# Side-chain swaps in a minibinder against phosphoribosylglycinamide formyltransferase

The target was a bacterial phosphoribosylglycinamide formyltransferase, an enzyme of purine biosynthesis. The site consisted mostly of loops, including one rich in glycine and tyrosine, together with one face of an adjoining helix.

Target sequence: MIKIGVLISGSGSNLQAIIDACKNKKINAEVAVVISNKKDAYGLERARKSNIPAVFIEPKVEDFNKKAIEVLEKSKVDLICLAGFLLKISEEFTRKYKNKILNIHPALLPNYGGYGMYGINVHKAVIQAKEKVSGCTVHFVDEEYDNGKIVLQKKVEVLENDTPEILQKRVLEQEHIAYPEALKIVIKMIFEKTKNH

Starting binder, 84 residues: MIDYEELAEYFDDEQWERYIKFYVKLTKRLRKRMERLERRAGGFKSPDDLERAKRKARRRPFRAAQEYAEELIEEYLRQKREEQ

All structures and effects on binding came from computational prediction, not measurement. Each trial made two swaps in the reference, meaning the best binder up to that point.

## Trial 1: Y4V/W16L

Y4V/W16L was predicted to diminish binding severely. In the binder's first helix, Tyr4 had lain against target Leu86, Tyr115 and Tyr118, while Trp16, in the second helix, covered target Gly116, Tyr118 and Asn121. The variant could not be placed reliably on the target, so neither swap could be singled out.

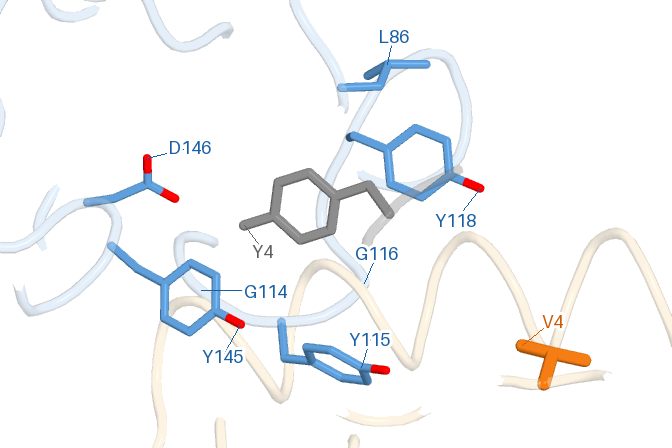
Y4V overlaid on the earlier design's pose near target Leu86, Tyr115 and Tyr118, with the old side chain gray, the new one orange and target residues blue. Each close-up shows one of several predicted models, with close polar atoms joined by dashes; the discussion ignores those that don't recur across predictions.

## Trial 2: I20T/R59K

This pair was expected to hurt binding. In the binder's second helix, Ile20 had fitted against target Asn121, Lys124 and Ala125, but the smaller, polar threonine reached only Ala125. In the third helix, Lys59 failed to keep the arginine's salt bridge to target Glu144. Either loss could have contributed.

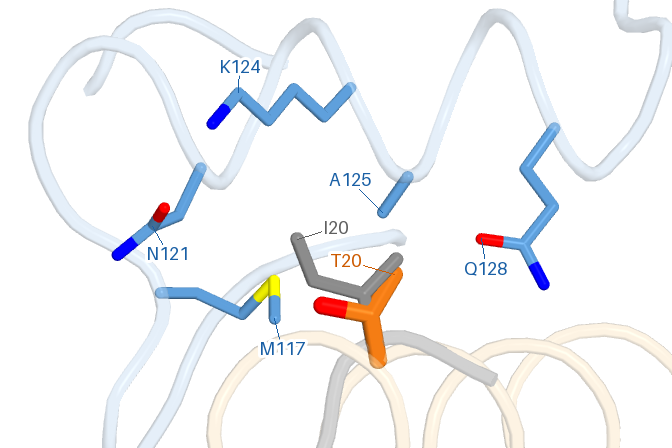
I20T beside target Asn121, Lys124 and Ala125.

## Trial 3: Y19F/K21A

Predicted binding was essentially unchanged by Y19F/K21A. Without its hydroxyl, binder residue 19 lost a hydrogen bond to the backbone of target Tyr115, though its ring still met Gly116 and Met117. Binder residue 21 only grazed target Gln128, whether lysine or alanine.

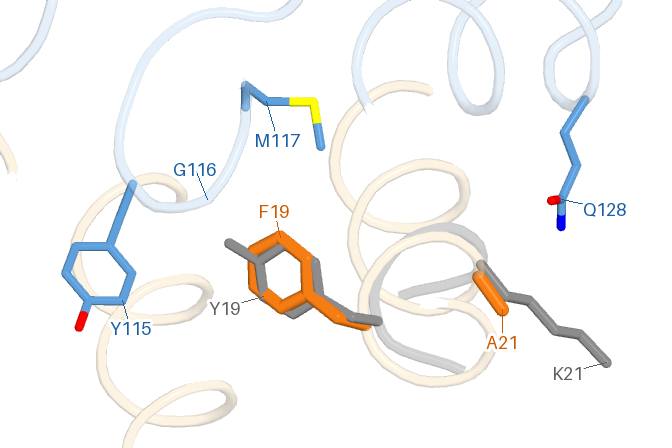
Y19F/K21A with target Tyr115, Gly116, Met117 and Gln128.

## Trial 4: I2V/R59V

I2V/R59V was computed to be roughly neutral. Val2, in the binder's opening loop, stayed against target Tyr115 and added a hydrogen bond to it through its own backbone. Val59 gave up the salt bridge to target Glu144, suggesting that the bridge was dispensable and making Ile20 the likelier source of the loss in trial 2.

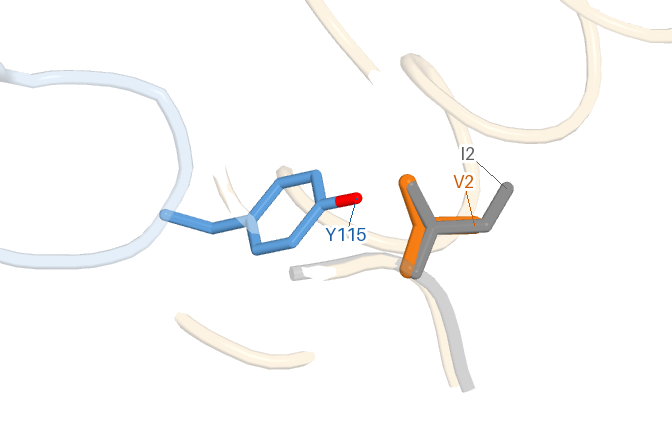
I2V next to target Tyr115.

## Trial 5: D3E/E5F

These swaps were expected neither to help nor to hurt binding. The longer acid at binder position 3 shifted from target Leu87 to Lys88. Phe5 traded a salt bridge with target Lys38 and contact with Leu87 for contact with Leu86, while binder Tyr4 lost its backbone bond to Leu86. Gains and losses may have cancelled.

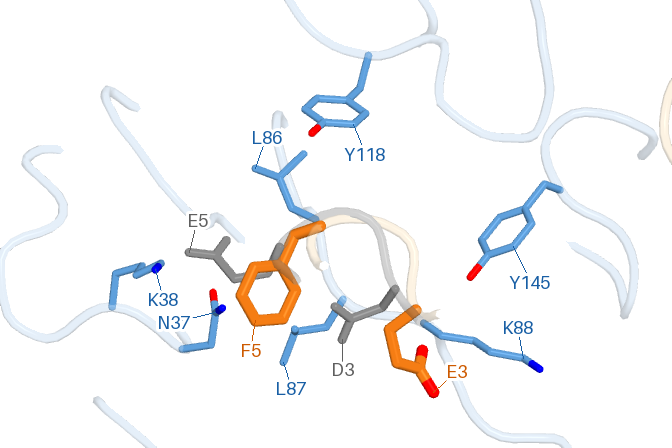
D3E/E5F near target Lys38, Leu86, Leu87 and Lys88.

## Trial 6: I20M/R31L

I20M/R31L was computed to be highly unfavorable, and no dependable binding pose emerged. Flexible methionine replaced the branched Ile20 that had faced the target helix, and leucine removed binder Arg31's salt bridge to target Glu131. Without a pose, contacts could not explain the result.

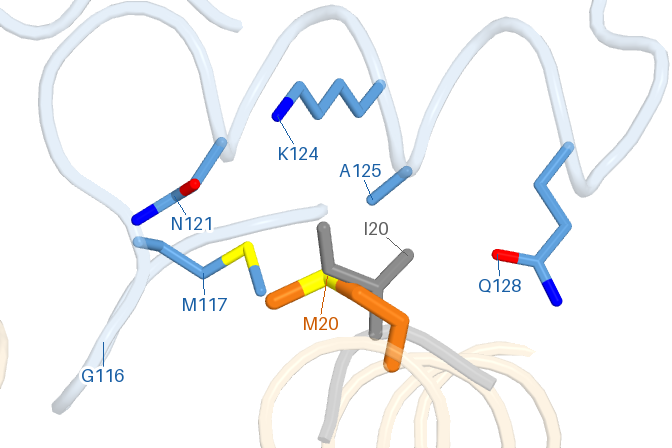
I20M with target Asn121, Lys124 and Ala125.

## Trial 7: Y4N/E5Q

Y4N/E5Q was predicted to boost binding, and it became the reference. Binder Asn4 gave up the tyrosine's contacts with target Gly114 and Tyr115, but stayed against Leu86 and Tyr118 and hydrogen-bonded to the Gly116 backbone. Binder Gln5 lost the Lys38 salt bridge, gaining a hydrogen bond to target Asn37 and a backbone pairing with Leu86.

Amides both donate and accept hydrogen bonds, which may suit these loops. The swaps shared the credit, though together they showed that position 4 did not require a ring.

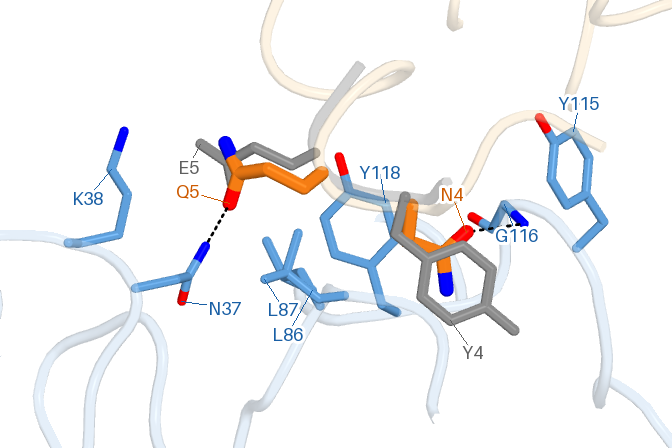
Y4N/E5Q among target Asn37, Leu86, Gly116 and Tyr118.

## Trial 8: W16Y/F62L

Binding was predicted to diminish with W16Y/F62L. Binder Tyr16 hydrogen-bonded to target Tyr118 and still met Asn121, but no longer covered Gly116. Residue 62, in the binder's third helix, merely brushed target Gly113 before and after, so the smaller ring at 16 was the more plausible cause.

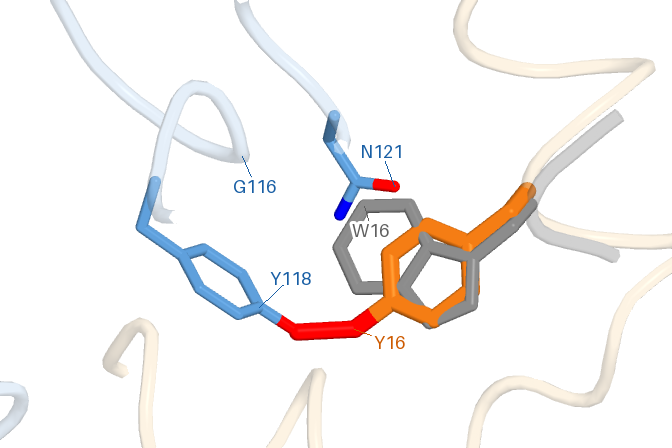
W16Y against target Gly116, Tyr118 and Asn121.

## Trial 9: W16Q/R58Q

W16Q/R58Q was computed to be unfavorable. Binder Gln16 hydrogen-bonded to target Asn121 but left Gly116 and Tyr118, and Gln58 lost the arginine's contact with target Pro110. Binder Asn4 also came away from target Leu86. A new hydrogen bond apparently could not make up for the lost surface.

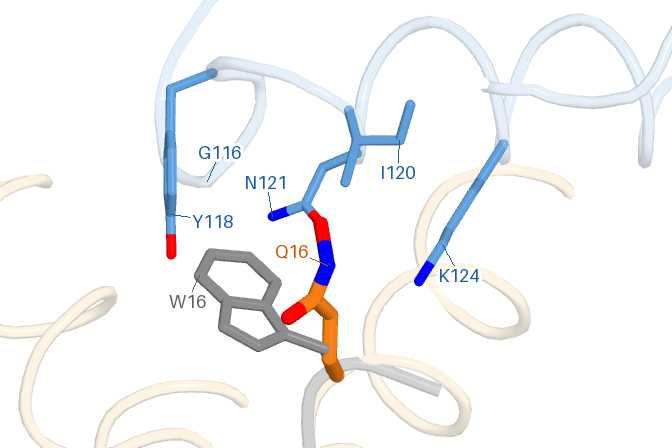
W16Q near target Gly116, Tyr118 and Asn121.

## Trial 10: D3Y/I20L

This combination was expected to hurt binding badly. Binder Asp3 had lain along target Leu87 and Lys88, bonding to the Lys88 backbone, whereas tyrosine turned toward Gly114, Tyr115 and Tyr145. Binder Asn4 lost target Leu86, and Gln5 lost Asn37, suggesting that the start of the binder had been displaced. Leu20, branched differently from isoleucine, also missed target Asn121.

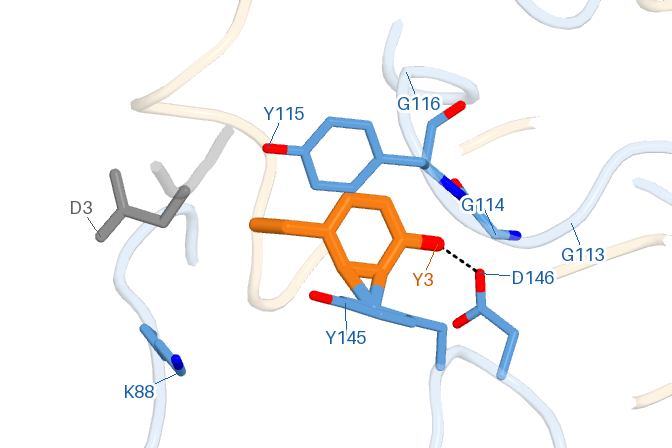
D3Y with target Lys88, Gly114, Tyr115 and Tyr145.

## Trial 11: W16Q/Q66S

W16Q/Q66S was predicted to diminish binding. This time binder Gln16 only skimmed target Asn121 and Lys124. Ser66, in the third helix, preserved the contact with target Tyr115, which again pointed to the loss of tryptophan's broad ring.

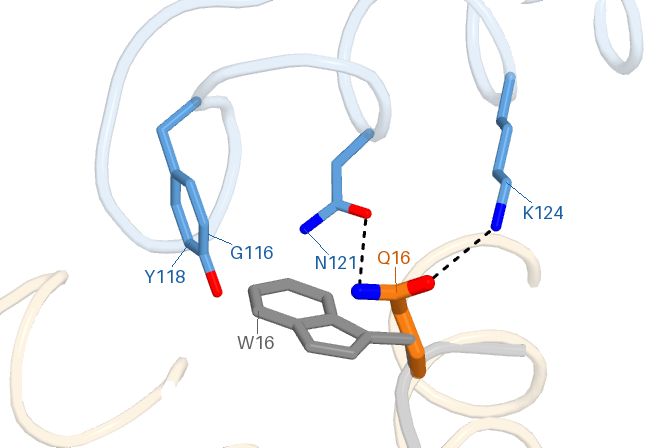
W16Q beside target Tyr118, Asn121 and Lys124.

## Trial 12: Q5H/Y23L

The computed effect of Q5H/Y23L was strongly unfavorable. Binder His5 lost the hydrogen bonds to target Asn37 and Leu86. In the second helix, Tyr23 had rested against target Tyr112 and Met117 while bonding to the Gly113 backbone, and leucine kept only Met117. Two separate parts of the interface thus loosened at once.

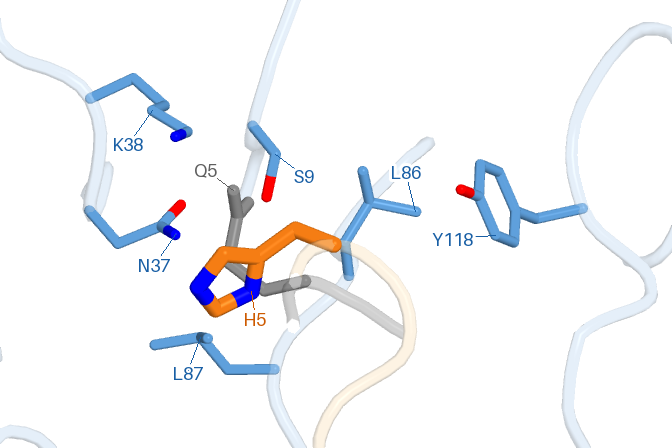
Q5H near target Asn37, Leu86 and Leu87.

## Trial 13: R31H/F62Q

R31H/F62Q was expected to help binding and was carried forward as the reference, on top of Y4N/E5Q. Binder His31 surrendered the salt bridge to target Glu131 and made only glancing contacts. Gln62 replaced a scarcely engaged phenylalanine and hydrogen-bonded to target Asp146. That bond, unavailable to the leucine in trial 8, was a plausible source of the gain, although neither swap was tested alone.

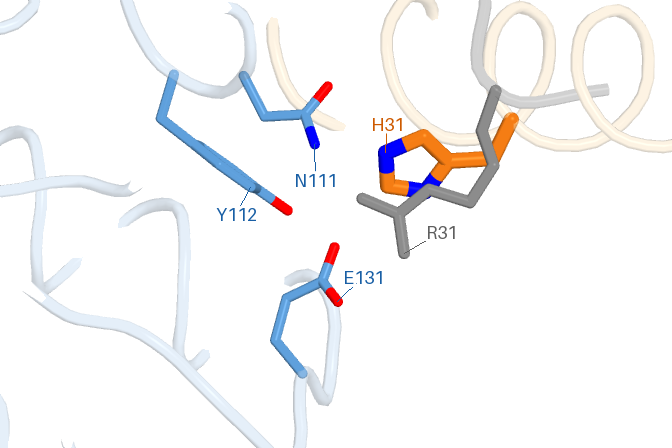
R31H beside target Asn111, Tyr112 and Glu131.

## Trial 14: D3T/T27F

D3T/T27F was expected to hurt binding. Binder Thr3 lost the aspartate's close contact with target Leu87 and Lys88, including the hydrogen bond. Phe27, in the second helix, kept target Tyr112 and added Asn111. The extra contact may have been a poor fit, or too little to offset the loss at position 3.

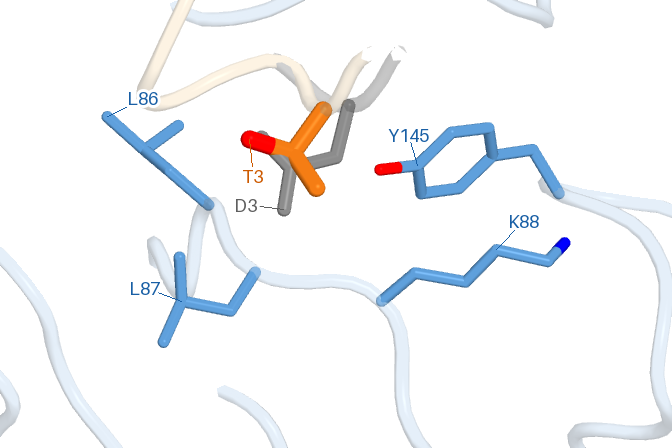
D3T near target Leu87 and Lys88.

## Trial 15: D3L/V24L

A steep drop in binding was predicted for D3L/V24L. Binder Leu3 left target Leu87 and Lys88 for Tyr115, and both Asn4 and Gln5 loosened from target Leu86. Leu24 kept target Gln128 and Ala129 but exchanged Ala125 for Tyr112, perhaps being too long for valine's niche. So far, only glutamate had replaced Asp3 without a predicted cost, hinting that an acid suited the neighborhood of Lys88.

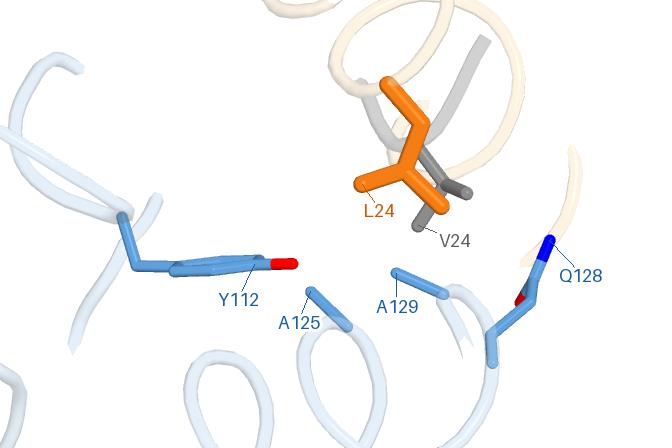
V24L among target Tyr112, Ala125, Gln128 and Ala129.

## Trial 16: Y10Q/Y19F

Y10Q/Y19F was computed to be unfavorable. Binder residue 10, in the first helix, had no stable target contact in either form. Phe19 lost the hydrogen bond and contact with target Tyr115, meeting Gly116 instead, and binder Asp3 let go of target Lys88. Since Y19F had been tolerated in trial 3, the cost may have depended on the altered reference or on an indirect effect of Y10Q.

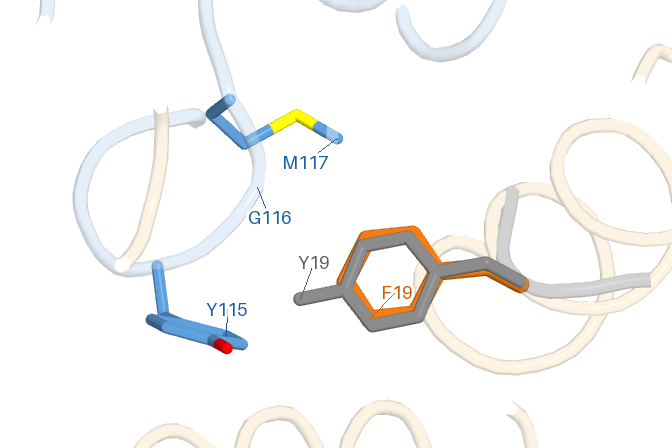
Y19F with target Tyr115, Gly116 and Met117.

## Trial 17: L7M/R58K

These conservative swaps were predicted to diminish binding. Met7, in the binder's first helix, kept target Tyr115 and added Gly116, while Lys58 still touched target Pro110. The contacts did not account for the decline.

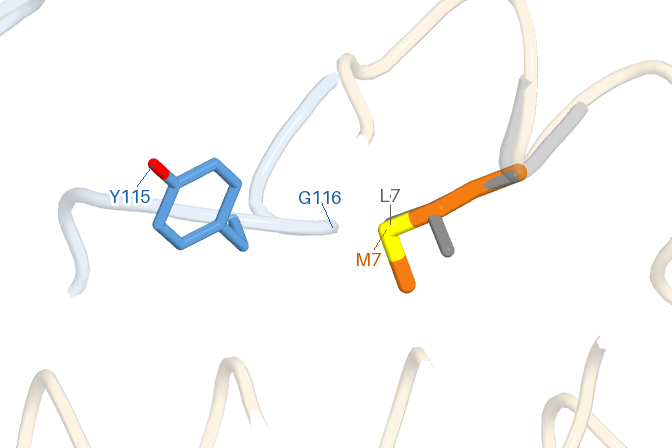
L7M against target Tyr115 and Gly116.

## Trial 18: Y23A/Q66M

Y23A/Q66M was expected to hurt binding greatly. Binder Ala23 retained target Met117 but lost Tyr112 and the Gly113 hydrogen bond, just as leucine had. Met66 stayed against target Tyr115, while binder Gln5 lost its bond to target Asn37. The repeated pattern suggested that Tyr23 was an anchor.

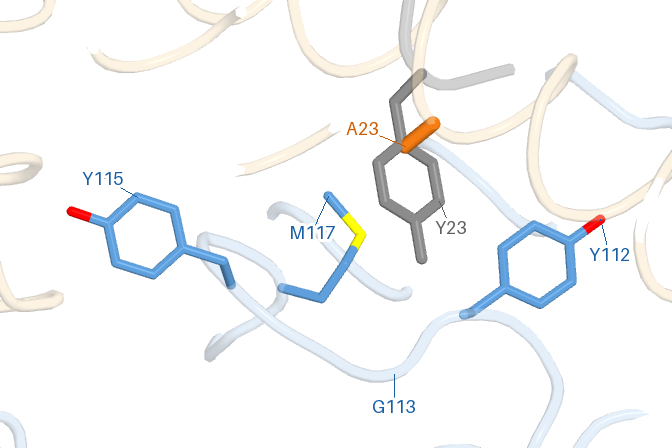
Y23A near target Tyr112, Gly113 and Met117.

## The final design

The best design came from trial 13 and carried Y4N/E5Q/R31H/F62Q. It was predicted to bind far better than the starting design, with a confidently modelled interface.

Final binder: MIDNQELAEYFDDEQWERYIKFYVKLTKRLHKRMERLERRAGGFKSPDDLERAKRKARRRPQRAAQEYAEELIEEYLRQKREEQ

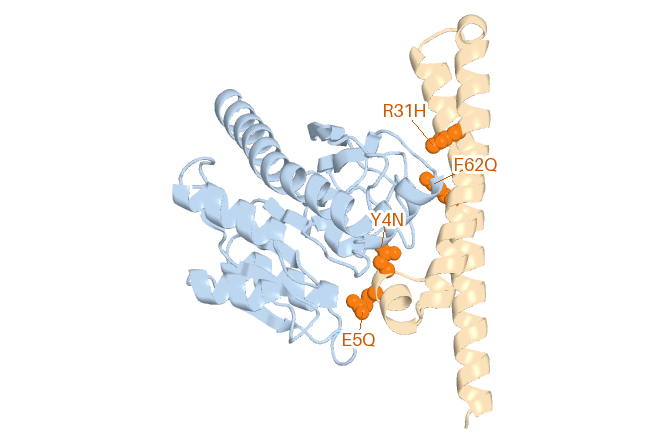
The whole final complex, with the target pale blue, the binder pale orange and side chains that differ from the start as orange spheres.

## What this target wants from a binder

Although all evidence came from paired swaps, the predictions favored large aromatics on the binder's second helix: Trp16 across target Gly116, Tyr118 and Asn121, and Tyr23 against Tyr112 and Met117, within hydrogen-bonding reach of Gly113. Alongside them, the β-branched Ile20 and Val24 suited the target helix around Ala125.

Elsewhere the predictions favored polar side chains: an acid at binder position 3 beside target Lys88, Asn4 toward the Gly116 backbone, Gln5 toward Asn37, and Gln62 toward Asp146. The original salt bridges from binder positions 5, 31 and 59 appeared expendable.

The predictions argued against smaller residues at binder positions 16 and 23, even similar substitutes at 20 and 24, and uncharged residues at 3. Leu7, Thr27, Arg58 and Gln66 were also safer left alone, on weaker evidence, and Tyr19 could be replaced in only one of the two settings tried.